Side-chain replacements in a minibinder against a Pseudomonadota N-acetyltransferase

A proline at the start of a helix marked the binding site on this N-acetyltransferase from Pseudomonadota. A tyrosine and an arginine followed it, and nearby strands presented both charged and nonpolar side chains. The binder was a helical protein of 75 residues.

Target sequence: MNVENDSTHHRFLARLPEGEGELIYRQIAPHTLELVHTEVDPKLRGRGVAEALAEAAIEHARTHGLHVVPTCPYVQRWLTKHPEHQDLIVARADAD

Starting binder sequence: MSEFEYYERIFKRFLKQAFEDIKEIEDEKIREKFEKLFYEMYDFYLEMEKNGKVDEEKFFEYANRWYDLMDEHFD

Predicted complex (target, then binder):
Amino acid sequence: MNVENDSTHHRFLARLPEGEGELIYRQIAPHTLELVHTEVDPKLRGRGVAEALAEAAIEHARTHGLHVVPTCPYVQRWLTKHPEHQDLIVARADAD
Amino acid sequence: MSEFEYYERIFKRFLKQAFEDIKEIEDEKIREKFEKLFYEMYDFYLEMEKNGKVDEEKFFEYANRWYDLMDEHFD
């Protein structure tokens, strides 16, 4: 599944014929990306879209030397299952 | 924007998405399970808004219950 970084609208975007999913983000400090909200068309339910969005966001953060604030409840839940990514997580108060 | 206003907006968007998800559930008995949880979350939202206080931990607890229910029936 292809996920693009739509930097103009500050979102990771998965676009399929049946609909789309997005993960909205904000650069809240020079080295910190806040992952704000995940929204997936209900017709795409069960297709792994939200997971693909989370994976793309994490890959982007690693590639650009960023920490993440997982305000999005899907991403926060997903990260609890991925101890390999725990080093990226910071509290919003600690954003730099 | 205050921490309360920020989380209130995020939780409100989560509820709007959940409501739209319910509309796409065809099985009445499954939909009723989601509706029951939705209205529990909505009541919590109304209490948070009334009190002007964010309970972030409980918000994520509800979100996890929602995703557990999704995993049970659709993932």

All structures were computed, and all effects came from comparing predicted interfaces rather than from experiment. Each variant was built on and compared with the template, the best design up to that point. Replacements always refer to the binder.

(1) A63→I scored far below the starting template. In the binder's third helix, A63 had rested against the target's P73. The variant could not be placed reliably on the target, so its contacts were unknown. A bulkier, branched side chain may have been hard to accommodate in this arrangement of the helices.

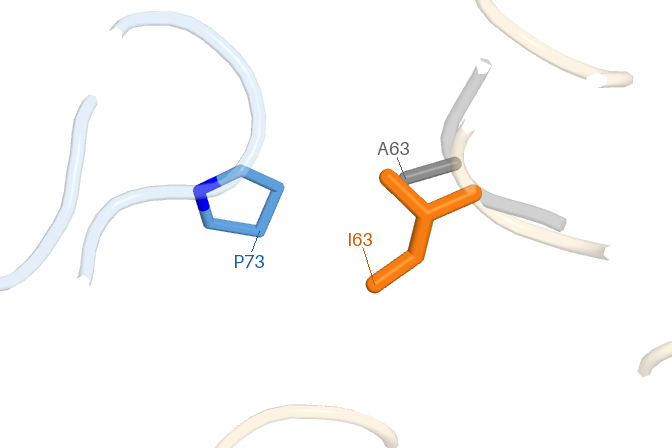
A63→I near the target's P73, with the old side chain in gray, the new one in orange and target residues in blue. The close-ups each come from a single predicted structure, whose polar contacts are dashed; the text goes by what most predictions agree on, which may be fewer bonds.

(2) N64→L was predicted to weaken binding. N64, also in helix 3, had hydrogen-bonded to the target's R77 through both side chain and backbone. No dependable complex emerged for the variant. Leucine offers no polar side-chain group to an arginine, which may explain the decline.

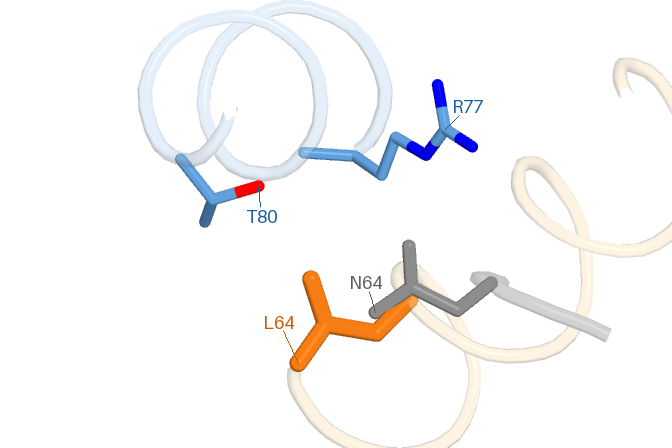
N64→L with the target's R77 and T80.

(3) R13→S + F59→M + D68→F scored well below the template, by a large margin. In helix 1, R13 had lain against the target's H37 and formed a salt bridge with E39. In helix 3, F59 had contacted the target's P73 and D68 had paired with R77. Two charges and an aromatic ring were removed together and the binding mode became uncertain, so no single replacement could be blamed.

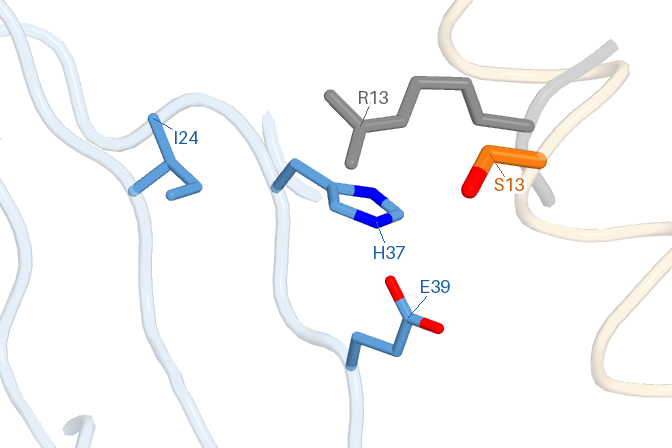
R13→S with the target's I24, H37 and E39.

(4) For Q17→D + E24→D + Y67→Q, a large weakening of binding was predicted. Q17 had touched the target's E39 and hydrogen-bonded to the V40 backbone, E24 had met P42, and Y67 had covered P73, Y74 and R77. The variant had no reliable placement. An acid beside E39, a shorter reach toward P42 and the missing ring were all plausible causes.

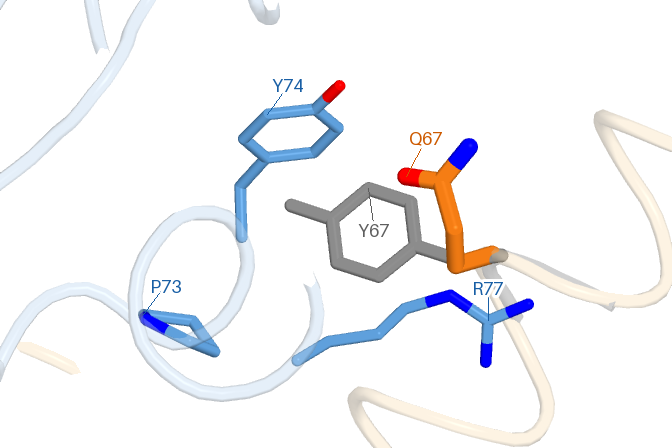
Y67→Q laid onto the template's pose, with the target's P73, Y74 and R77.

(5) Y6→L scored level with the template and was not kept. Near the start of helix 1, Y6 had contacted the target's R26, E34 and R92, with a hydrogen bond to E34. Leucine retained only R26. Meanwhile, binder E3 gained a salt bridge to R92 and binder Y7 reached T71, which may have compensated.

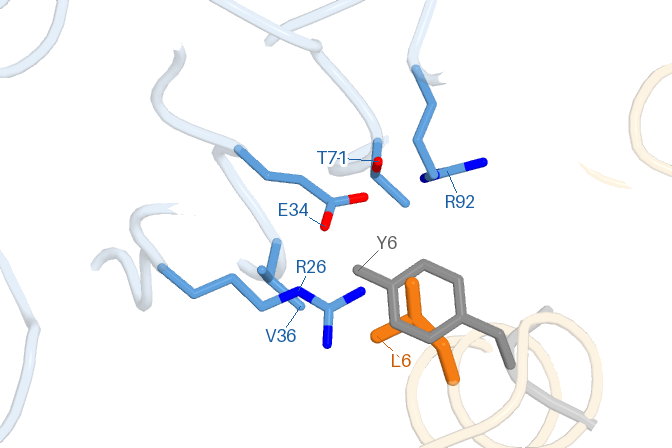
Y6→L with the target's R26, E34, V36, T71 and R92.

(6) F60→Q was predicted to strengthen binding and became the template. The phenylalanine in helix 3 had lain across the target's T71, P73 and Q76. Glutamine stayed against P73 and added a hydrogen bond to the T71 backbone. An amide apparently suited this loop edge better than a ring, even though binder F14 lost contact with P73 and Q17 with E39.

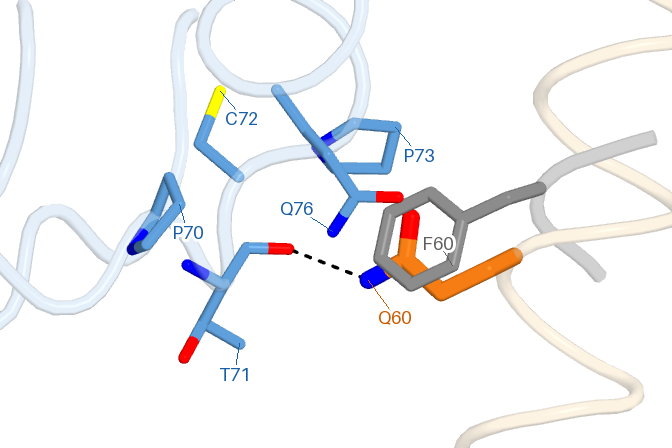
F60→Q with the target's P70, T71, C72, P73 and Q76.

(7) A63→I, applied to the new template, scored below it. Isoleucine contacted the target's P73 as alanine had, but the binder shifted. Its Y6 left the target's R26 and V36 for R92, its Y7 lost a hydrogen bond to R92, and its I10 moved onto T71 and P73. The added bulk seemed to have displaced helix 1 in this setting.

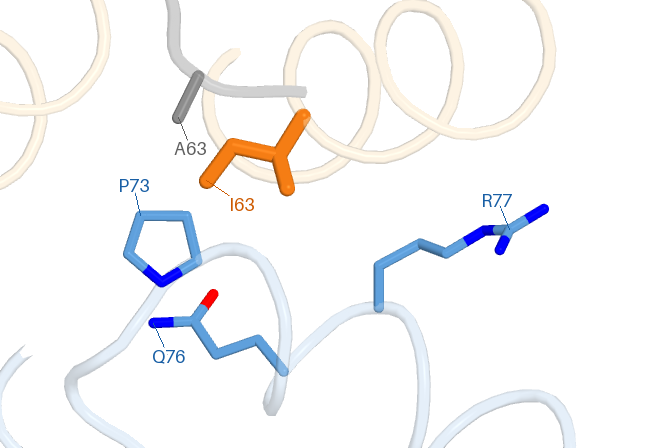
A63→I with the target's P73, Q76 and R77.

(8) R13→K + F14→H + A63→I fell far below the template in score. R13 had bridged to the target's E22 and E39 and leaned on H37, F14 had only grazed H37, and A63 had met P73. The variant's position was unresolved. I63 had already been unfavorable on this template, but the effects of K13 and H14 could not be separated from it.

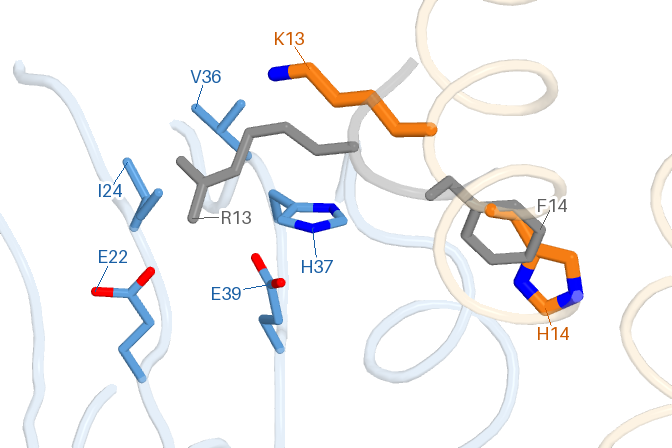
R13→K and F14→H with the target's E22, I24, V36, H37 and E39.

(9) Y6→L + Y42→E + M70→E scored above the template, and all three were carried forward. Y6 had packed against the target's R26 and V36, whereas leucine only skimmed that region. Position 42, in helix 2, had no lasting target contact in either form. E70, like M70, only brushed the target's R45, although its charge was complementary.

Elsewhere, binder Y7 met T71, R13 hydrogen-bonded to H37 and F14 regained P73, while hydrogen bonds from Q60 to T71 and from N64 to R77 disappeared. These mixed changes did not clearly explain the gain.

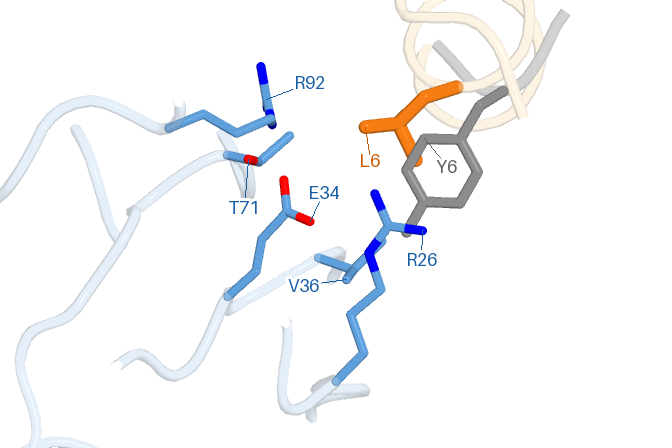
Y6→L, with the old binder laid onto the new pose, near the target's R26, E34, V36, T71 and R92.

(10) Stronger binding was predicted for F14→H + D21→T + N64→S, which became the template. F14 had contacted the target's P73, whereas histidine lay against E39 and hydrogen-bonded to it. D21 had bonded to the target's R45 through its backbone, and threonine did so through its side chain. S64 hydrogen-bonded to R77 through side chain and backbone, where N64 had retained only the backbone bond, and also touched P73.

The binder shifted, bringing its Y7 onto the target's V36 and its I10 onto I24. Better pairing of polar side chains with charged partners probably helped, but the credit belonged to the set.

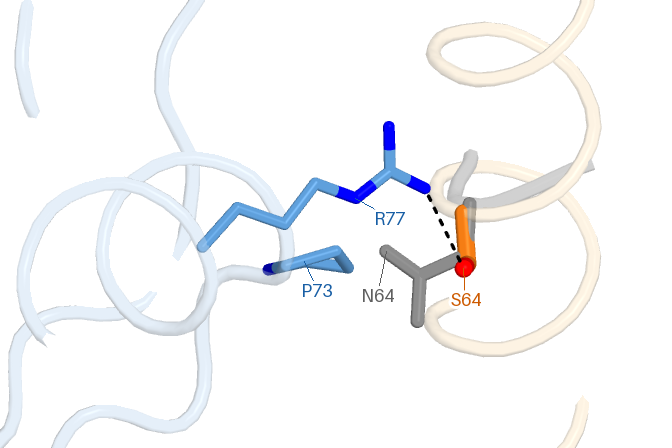
N64→S, with the old binder laid onto the new pose, near the target's P73 and R77.

(11) M1→S + L6→D + F74→E was predicted to weaken binding greatly. M1 had made no persistent contact, L6 had lightly touched the target's I24 and R26, and F74, in the terminal loop, had rested on R45. No credible complex was obtained. Although both new acids replaced residues near arginines, any attraction may have been outweighed by lost nonpolar surface or by aspartate's poor fit in a helix.

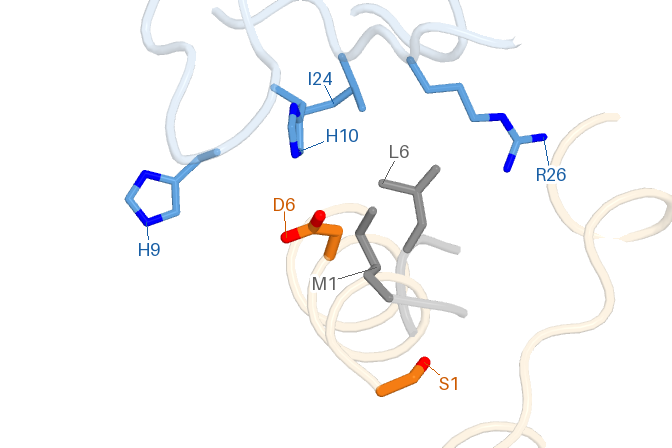
L6→D and M1→S with the target's H9, H10, I24 and R26.

(12) L6→Y + E56→D + S64→V scored far below the template. Tyrosine reached the target's R26, E34, V36 and R92 and hydrogen-bonded to E34, a broader footprint than leucine's. However, the shorter D56 in helix 3 lost the salt bridges that E56 had made to R26 and R92. V64 merely touched R77, without serine's hydrogen bonds or P73 contact.

The binder also moved, taking its Y7 off the target's V36 and its I10 off I24. The lost polar pairings and the shift plausibly outweighed the tyrosine's contacts.

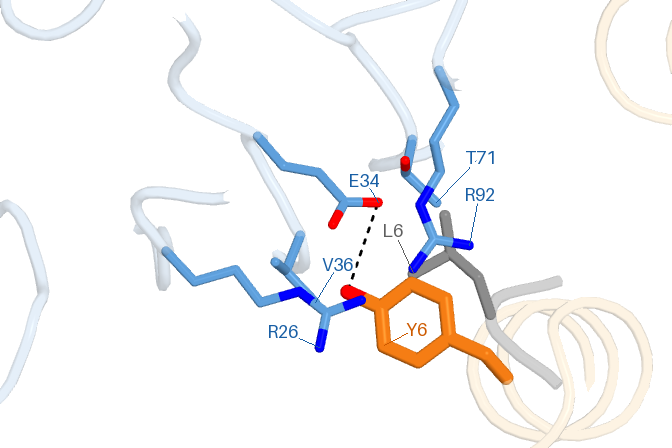
L6→Y, with the old binder laid onto the new pose, near the target's R26, E34, V36, T71 and R92.

(13) D68→N left predicted binding essentially unchanged and was not adopted. The neutral amide gave up aspartate's salt bridge to the target's R77, and binder S64 also lost its hydrogen bonds to that arginine. These particular interactions therefore appeared dispensable in this template.

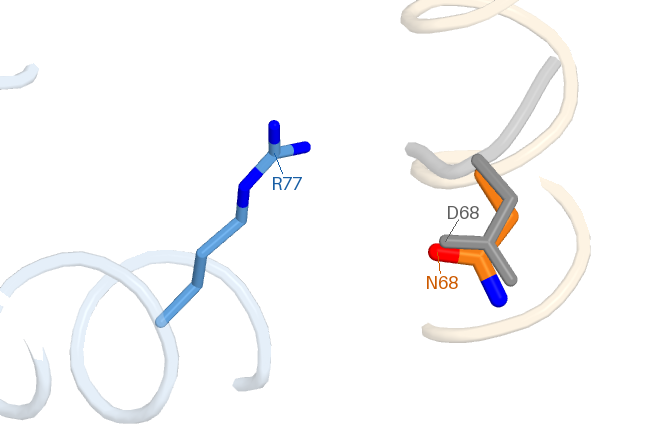
D68→N with the target's R77.

(14) R13→K scored above the template and took its place. Arginine had formed salt bridges with the target's E20, E22 and D41, touched E39 and hydrogen-bonded to the E20 backbone. Lysine kept only the bridges to E20 and E22, and likewise lay near the target's positively charged R11. Binder Q17 exchanged a hydrogen bond to D41 for one to E39. The smaller charged group may have let its neighbors settle better, although the contacts alone did not establish why.

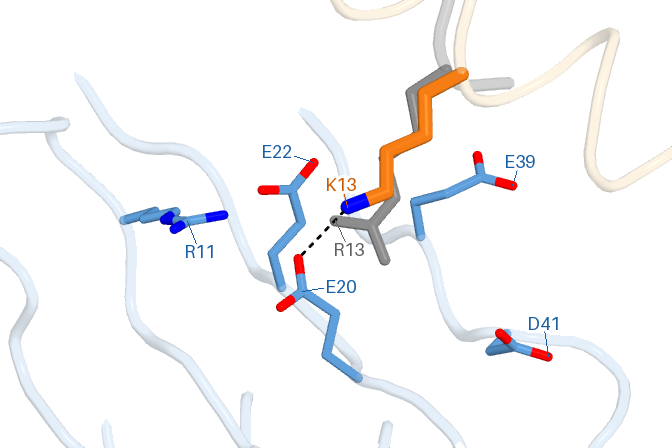
R13→K with the target's R11, E20, E22, E39 and D41.

(15) Q17→N + A63→I + F74→L scored on a par with the template, which was retained. Asparagine kept the hydrogen bond to the target's E39 and the contact with P42, but no longer bonded to the V40 backbone. I63 touched H37 as well as P73, and L74 took over the contact with R45. Binder S64 recovered its bonds to R77, while E24 lost a salt bridge to R45. The cost of isoleucine at 63 thus seemed to depend on the surrounding sequence and pose.

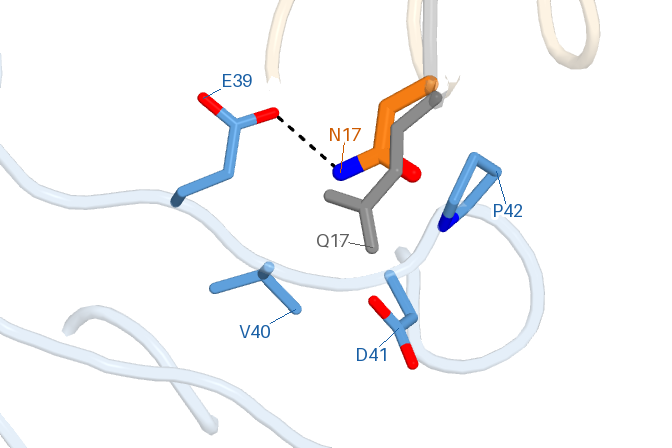
Q17→N with the target's E39, V40, D41 and P42.

(16) F74→L alone made no appreciable difference to predicted binding and was set aside. Leucine lay against the target's R45 as phenylalanine had, suggesting that a nonpolar side chain sufficed without a ring. Binder Q60 gained contact with P73 and S64 bonded to R77, while E24 and D71 lost their salt bridges to R45 and R77, respectively.

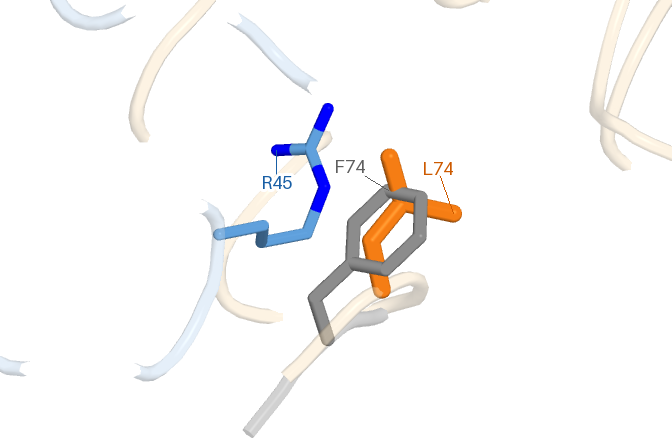
F74→L with the target's R45.

(17) M1→Q + Q17→N + H73→Y scored about the same as the template and was not carried forward. Binder positions 1 and 73 had no stable target contact before or after. N17 again held the target's E39 and P42 without bonding to the V40 backbone, suggesting that either amide could serve.

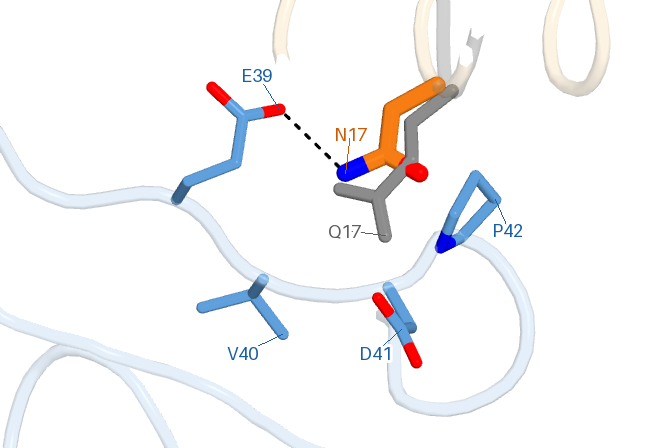
Q17→N with the target's E39, V40, D41 and P42.

(18) With L6→Y + H14→G + S64→G, predicted binding weakened sharply. L6 had contacted the target's R26, H14 had hydrogen-bonded to E39, and S64 had touched P73. The variant could not be positioned with confidence. The glycines removed interface side chains and may have destabilized helices 1 and 3, although their effects were not separated from that of the tyrosine.

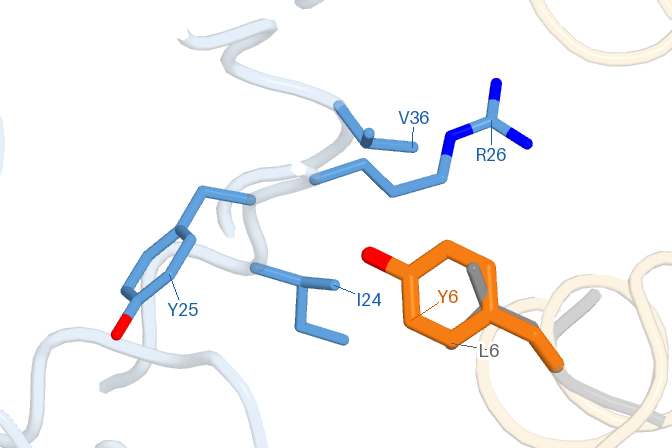
L6→Y laid onto the template's pose, with the target's I24, Y25, R26 and V36.

Variant 14 was the best design overall. It carried Y6→L + R13→K + F14→H + D21→T + Y42→E + F60→Q + N64→S + M70→E, scored far above the starting binder and had a confidently predicted interface.

Final binder sequence: MSEFELYERIFKKHLKQAFETIKEIEDEKIREKFEKLFYEMEDFYLEMEKNGKVDEEKFQEYASRWYDLEDEHFD

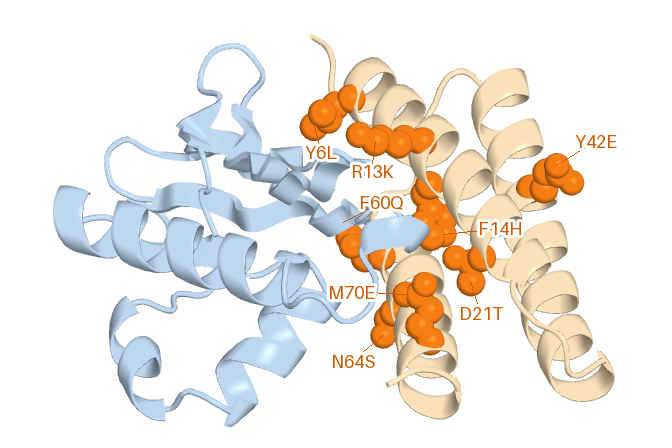
The final complex, with the target in pale blue, the binder in pale orange and side chains that differ from the start as orange spheres.

The predictions favored a binder that met this target with helices 1 and 3. In helix 1, L6, Y7 and I10 packed against the target's R26, V36, I24 and H37. Positive charges at binder positions 9 and 13 faced the acidic patch of E20 and E22, with lysine preferred to arginine at 13. Histidine at 14 and an amide at 17 supplied hydrogen bonds to the target's E39.

In helix 3, glutamine was favored over phenylalanine at 60, where it finally bonded to the target's V36 backbone and touched T71. Small residues at 63 and 64 fitted against the target's P73, while F59 and Y67 covered H37 and Y74. Binder E56 paired with the target's R26, D68 and D71 with R77, and E24 and E70 with R45, although several of these bridges could be lost without penalty. R45 also met binder T21 and either phenylalanine or leucine at 74.

The predictions argued against leucine at 64 and against isoleucine at 63, which was at best tolerated. With less certainty, because they were tested only in combination, they also disfavored aspartate at 6, 17 or 56, valine at 64, loss of the positive charge at 13 or the ring at 67, and glycine in the contacting helices.